# Substitutions in a minibinder against an Alistipes relaxase domain

The target was a relaxase/mobilization nuclease domain-containing protein from Alistipes.

Target sequence: MVANIRSDSSPGGALYYNKEKVDKDEAEILYWQKMLEPYDKRGRLDIDACMESFRPYLEANRRTSNTVSHVSLNPSPEDKLTDEQLREVAREYMERMGYGNQPYIVFKHKDISREHLHIVSLRVDENGHKISDSYDLSCPAVL

Starting minibinder sequence: QSALRKELKEVEREARRQVRLAFRNGDSPAKTFSEYLEKMDILTEMIREEEAEERRRRKKKNQ

Here is the predicted structure of the unmutated complex.
């Protein structure tokens, strides 16, 4: 398992990237937690609902510019994981990174030769405190 | 089922309303939102379980 982590100042870029893939049937919503239900009427991604879920946290700390976490997780090619196994990988990864109580949404992508995950979340907790980035470097040993 | 979905939508509507009030009143919108998260998660899990049971019933009917 290889993890790549990026930071953004706004969730819009990460959400629109994933919505584009979902609308093309190149990705799907795999899991979410601690958010308003993220489906629009067609069963696709509702960006407005995601933004409503994130806004309370973003407003809790207006001083920090790198408040968005956008992670890609790439399972080893020899691991053919079911969707439930992928959900568990995502939950365990986010728990280990300190995001267990954070809102996040997980997308399964199929736009390359193998399935991989994208996770969008926030580096600010409900108290306005920034979450530690001590595990932001490559994480193959963690998985 | 539709009853669980109706309840979930009611909880979400109330969460939105209270978060808007927290913003206007200078209260913590994040802490306010967090008060509804457990109930939303429970309802979502109950809906997921109900749908899984319906799938199992359909498989037994097709035997």
């Amino acid at each position: 398992m290889v993890a790549n982590i990026r930071s953004d100042s706004s969730p819009g870029g990460a959400l629109y990237y994933n919505k584009e893939k979902v609308d093309k049937d190149e990705a799907e919503i795999l899991y979410w937690q601690k958010m308003l239900e993220p489906y629009d009427k067609r069963g696709r991604l509702d960006i407005d609902a995601c933004m409503e879920s994130f806004r309370p946290y973003l407003e809790a700390n207006r001083r920090t510019s790198n408040t968005v976490s956008h992670v890609s997780l790439n399972p080893s090619p020899e691991d053919k994981l079911t969707d439930e196994q992928l959900r568990e990988v995502a939950r365990e990864y986010m728990e280990r990174m300190g995001y267990g109580n954070q809102p996040y949404i997980v997308f399964k992508h199929k736009d390359i030769s193998r399935e991989h995950l994208h996770i969008v979340s926030l580096r600010v907790d409900e108290n306005g405190h920034k979450i530690s980035d001590s595990y932001d470097l490559s994480c193959p040993a963690v998985l | 089922q539709s009853a669980l979905r109706k309840e979930l939508k009611e909880v979400e509507r109330e969460a939105r309303r209270q978060v808007r009030l927290a913003f206007r009143n200078g209260d913590s919108p994040a802490k306010t939102f967090s008060e509804y998260l457990e109930k939303m998660d429970i309802l979502t899990e109950m809906i997921r379980e109900e749908e899984a049971e319906e799938r199992r019933r359909r498989k037994k009917k097709n035997q």

All structures and binding outcomes described here were predicted by computation, and none was measured in an assay.

## The target loop from Lys34 to Glu37 and its neighbouring helix

The starting design served as the current lead for the first variant, R5V. Arg5, on the binder's first helix, had formed a salt bridge with target Glu37. The variant was a far poorer predicted binder and could not be placed on the target with confidence. Valine has no charge to offer a glutamate, and its branched side chain is poorly suited to a helix, so both effects may have contributed.

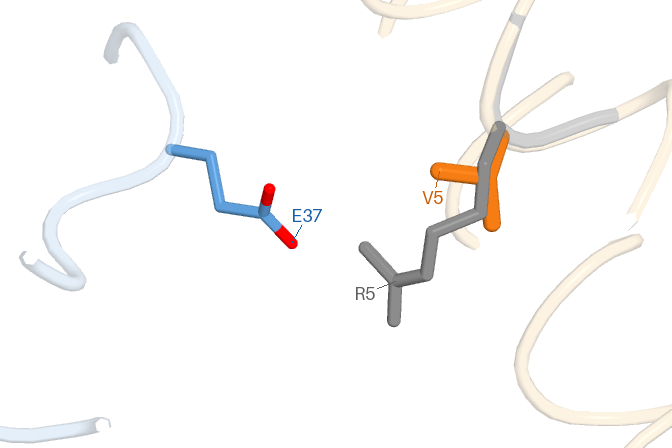
R5V is laid onto the earlier design's pose near target Glu37, with the old side chain in gray, the new one in orange and the target in blue. Only one of the repeated predictions is pictured each time, with dashes for its possible hydrogen bonds; some don't hold up in repeat predictions, and the text doesn't count them.

F33L changed a residue on the binder's second helix, whose ring had rested against target Leu36, Ser53, Pro56 and Tyr57. This variant came out behind in the prediction, with no reliable bound arrangement. Leucine is also hydrophobic, but it probably could not span the space between the target's loop and helix as the broad ring did.

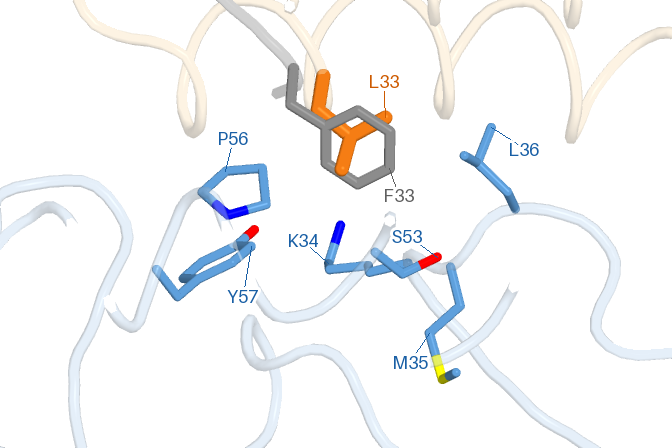
F33L is shown among target Leu36, Ser53, Pro56 and Tyr57.

E12Y replaced a binder glutamate that lay against target Leu36 and hydrogen-bonded to the backbone of Glu37, close to that residue's own negative charge. The substitution was predicted to weaken binding, and the binder's position became uncertain. Any relief from charge repulsion may have been outweighed by the difficulty of fitting a bulky ring into a close backbone contact.

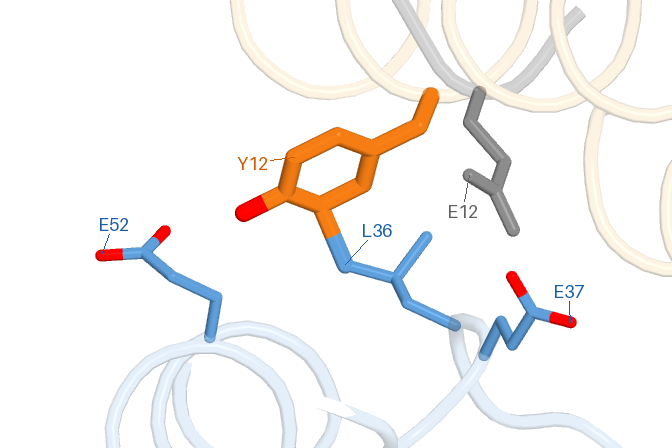
E12Y is shown with target Leu36, Glu37 and Glu52.

D41R reversed the charge of binder Asp41, which had made a salt bridge from the second helix to target Lys34. By the model, this variant was less likely to bind, and it yielded no trustworthy complex. A long, positive side chain beside a lysine plausibly turned attraction into repulsion.

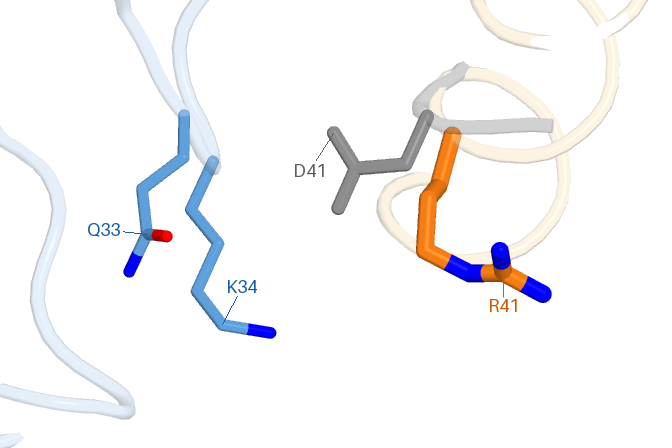
D41R is shown beside target Gln33 and Lys34.

In K9N, asparagine took the place of binder Lys9, which had shared target Glu37 with Arg5 as a salt-bridge partner. The variant fell far behind in the prediction, and its placement was unresolved. Asparagine is short, neutral and a weak helix former, so it probably lacked both the reach and the charge for this site.

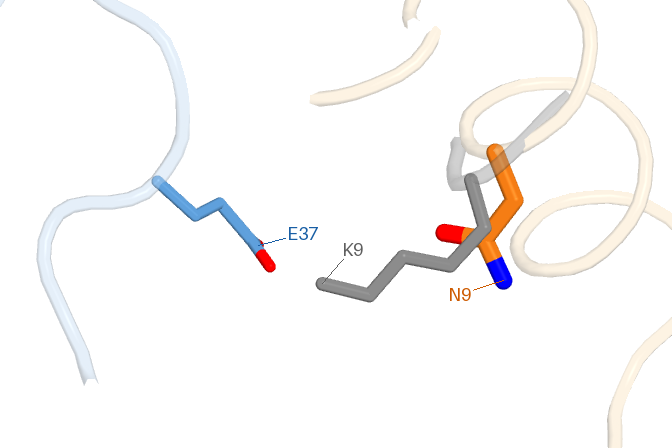
K9N is shown near target Glu37.

R5M exchanged the binder arginine paired with target Glu37 for a long, flexible, uncharged side chain. It was expected to reduce affinity, and no dependable binding geometry emerged. The setback was smaller than with valine, perhaps because methionine suits a helix, but length alone did not appear to replace the charge.

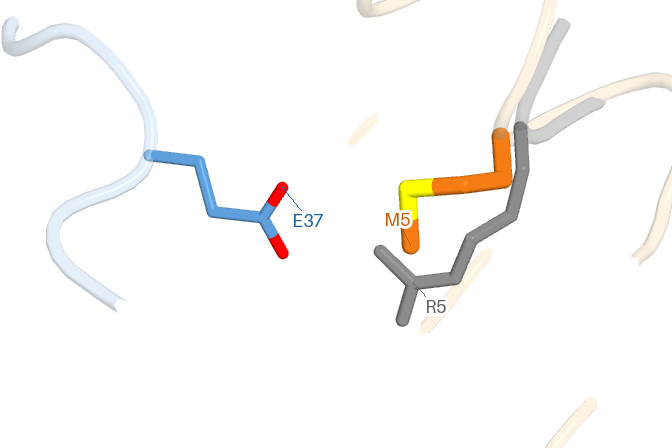
R5M is shown next to target Glu37.

R5Q put a polar amide in place of the same salt bridge to target Glu37. This variant was a poorer predicted binder than the current lead, again without a well-defined position on the target. Valine, methionine and glutamine all lack a positive charge, which was the simplest explanation for their shared result. The starting design remained the current lead.

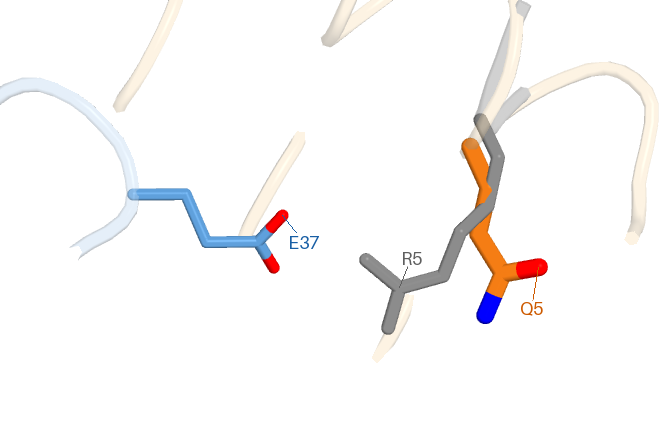
R5Q is laid onto the earlier design's pose beside target Glu37.

## The second helix along the target loop

D41N removed the charge from binder Asp41, the salt-bridge partner of target Lys34, while preserving its size. The variant came out ahead in the prediction and became the current lead. The binder shifted, and Asn41 hydrogen-bonded to the backbone of target Met35 and Glu37 while lying against Leu36 and Glu37. An amide can both donate and accept hydrogen bonds, which may have suited this stretch of backbone.

Elsewhere, binder Ser28 gained a hydrogen bond to the backbone of target Glu126, binder Lys31 met that same glutamate, and binder Leu37 reached target Met35. On the first helix, Arg5 and Lys9 lost their salt bridges and Glu12 stopped touching target Leu36. The improvement therefore probably reflected the whole rearrangement.

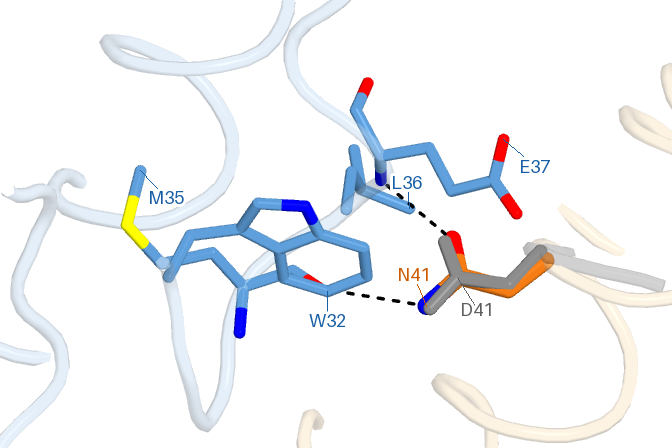
D41N is shown with target Trp32, Met35, Leu36 and Glu37, with the old binder laid onto the new pose.

L37S was made with Asn41 in place. Binder Leu37 had been in contact with target Lys34, Met35 and Leu36. The substitution was predicted to strengthen binding greatly, and the current lead now carried both L37S and D41N. The binder moved again, leaving Ser37 touching only target Lys34. Binder Arg5 recovered its salt bridge to target Glu37, and binder Glu12 again lay against Leu36 and bonded to the Glu37 backbone.

The move cost the hydrogen bonds from binder Ser28, Lys31 and Asn41 to target Glu126, Asn127 and Met35, respectively. Leucine may have been too bulky to let both helices settle around the loop, in which case a smaller residue helped by making room for its neighbours.

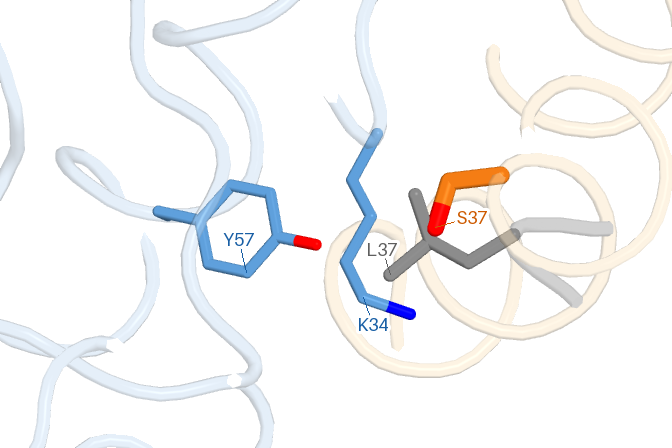
L37S is shown with target Lys34 and Tyr57, with the old binder laid onto the new pose.

N41D restored aspartate, this time alongside Ser37. In the current lead, binder Asn41 touched target Gln33 and Lys34 and hydrogen-bonded to the Lys34 backbone. Predicted binding was about the same, so Asn41 stayed. Asp41 kept those contacts and added a salt bridge to Lys34, without evident benefit. The earlier advantage of asparagine thus seemed to depend on having leucine at binder position 37.

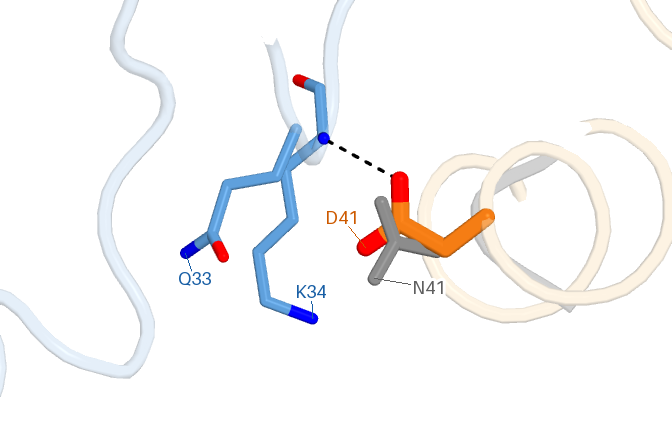
N41D is shown against target Gln33 and Lys34.

## The target helix from Glu52 to Glu59

R16Y altered a first-helix arginine that lay across target Leu36 and Glu52 and formed a salt bridge with the latter. The model rated this variant less likely to bind. Tyr16 only grazed Glu52, and binder Ala30 lost contact with target Pro56. The rigid, neutral ring apparently reproduced neither the charge pairing nor the flexible reach of arginine.

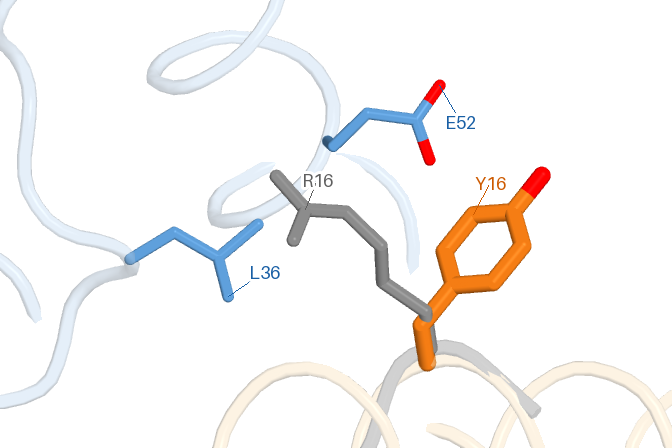
R16Y is shown with target Leu36 and Glu52.

R16D placed a short acid where binder Arg16 had met target Leu36 and Glu52. It was expected to reduce affinity sharply, and the complex could not be modelled reliably. Tyrosine had removed the attraction to Glu52, whereas aspartate probably added repulsion as well, which would explain the larger loss.

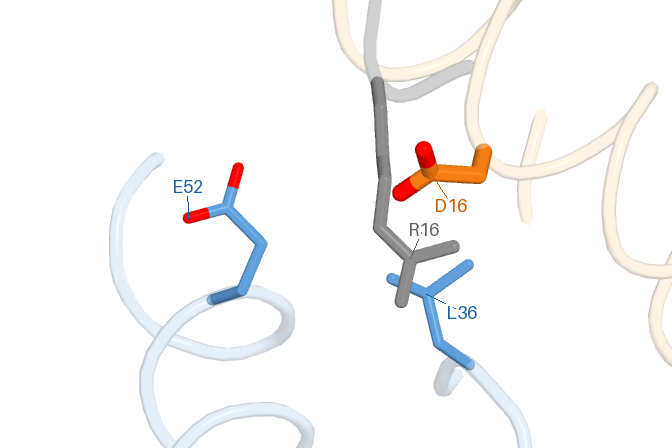
R16D is shown near target Leu36 and Glu52.

F23R replaced a ring farther along the binder's first helix, which had leaned on target Arg55 and Glu59. The variant came out about level in the prediction and was not carried forward. Arg23 formed a salt bridge with Glu59, suggesting that a charge pair could roughly compensate for the lost packing.

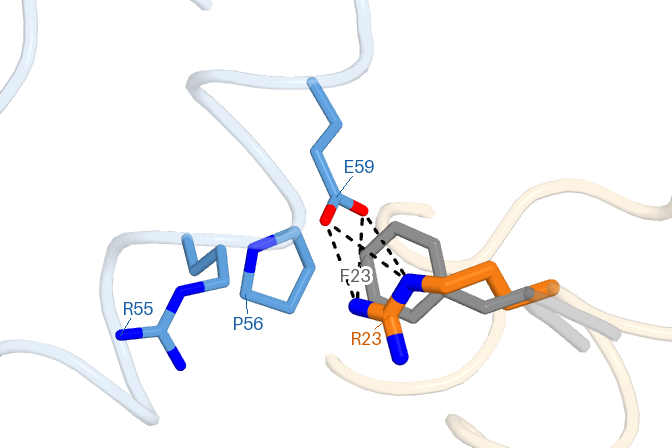
F23R is shown with target Arg55, Pro56 and Glu59.

## The target strand at Trp32 and the adjoining loop

R48Y changed a second-helix arginine that touched target Tyr31 and hydrogen-bonded to the backbone of Trp32. Expected affinity was essentially unchanged, and Arg48 was retained. Tyr48 instead hydrogen-bonded to target Glu84 and rested against target Arg87, so one set of partners seemed to stand in for the other.

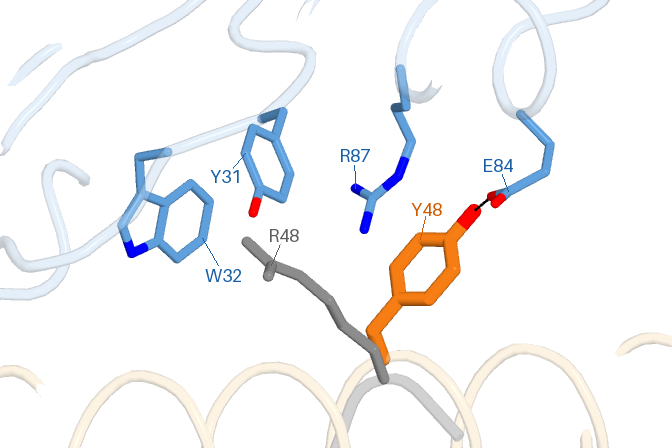
R48Y is shown among target Tyr31, Trp32, Glu84 and Arg87.

K9R exchanged binder Lys9, which was paired with target Glu37, for another basic residue. The variant was about as likely to bind, by the model, and the current lead stood. Arg9 kept the salt bridge, while binder Glu12 no longer sat close to the charge of Glu37. Taken with K9N, this suggested that a long, positive side chain mattered more than its exact identity.

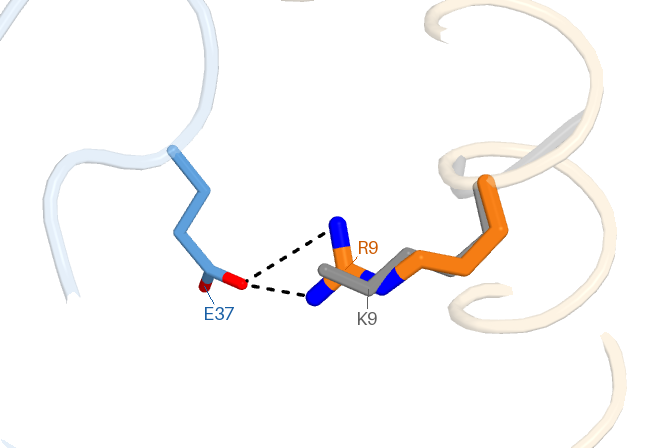
K9R is shown beside target Glu37.

E12N shortened and neutralized binder Glu12, which touched target Leu36 and bonded to the Glu37 backbone despite the nearby negative charge. The result was a poorer predicted binder. Asn12 kept both interactions and removed the like-charge pairing, so the contacts did not explain the loss. Glutamate favors helices more than asparagine or tyrosine does, which offered one possible reason.

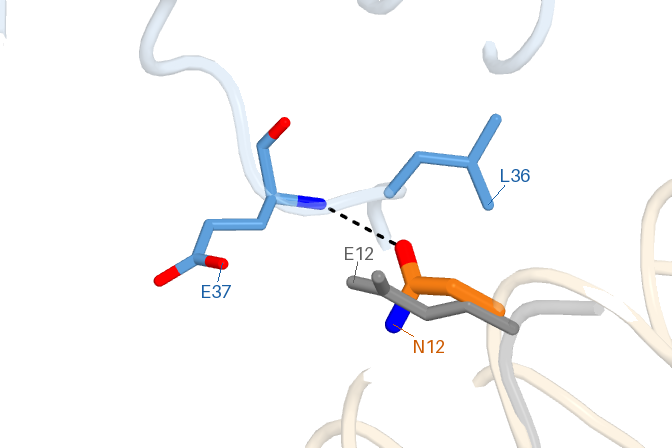
E12N is shown with target Leu36 and Glu37.

## The interface as a whole

The best design overall carried L37S and D41N. It was a far better predicted binder than the start, with a confidently modelled interface.

Final sequence: QSALRKELKEVEREARRQVRLAFRNGDSPAKTFSEYSEKMNILTEMIREEEAEERRRRKKKNQ

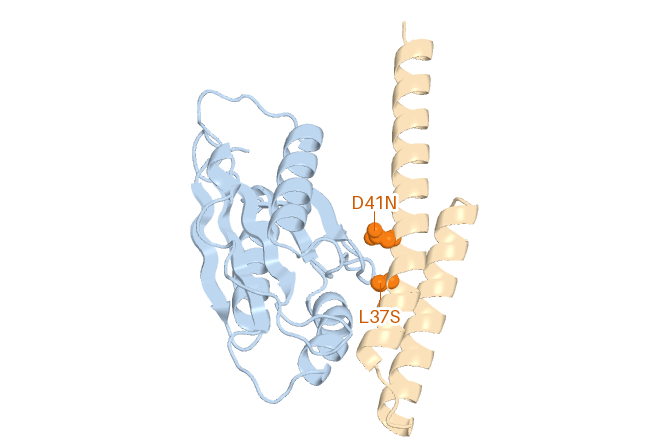
The final complex is shown with the target in pale blue, the binder in pale orange and the side chains changed by L37S and D41N as orange spheres.

On the binder's first helix, the predictions favored long, positive side chains at positions 5 and 9, facing target Glu37, and at 16, facing target Glu52. Lysine and arginine served similarly at 9. Glutamate was preferred at 12 despite the like charge nearby. On the second helix, they favored the broad ring of Phe33 against target Leu36, Pro56 and Tyr57, and a small serine at 37 beside target Lys34. With that serine present, either asparagine or aspartate suited position 41. Positions 23 and 48 each tolerated an exchange between an aromatic residue and arginine.

The changes to avoid, by these predictions, were removing the positive charge at binder positions 5, 9 or 16, placing an acid at 16 or arginine at 41, shrinking Phe33 to leucine, and putting tyrosine or asparagine at 12 or leucine at 37.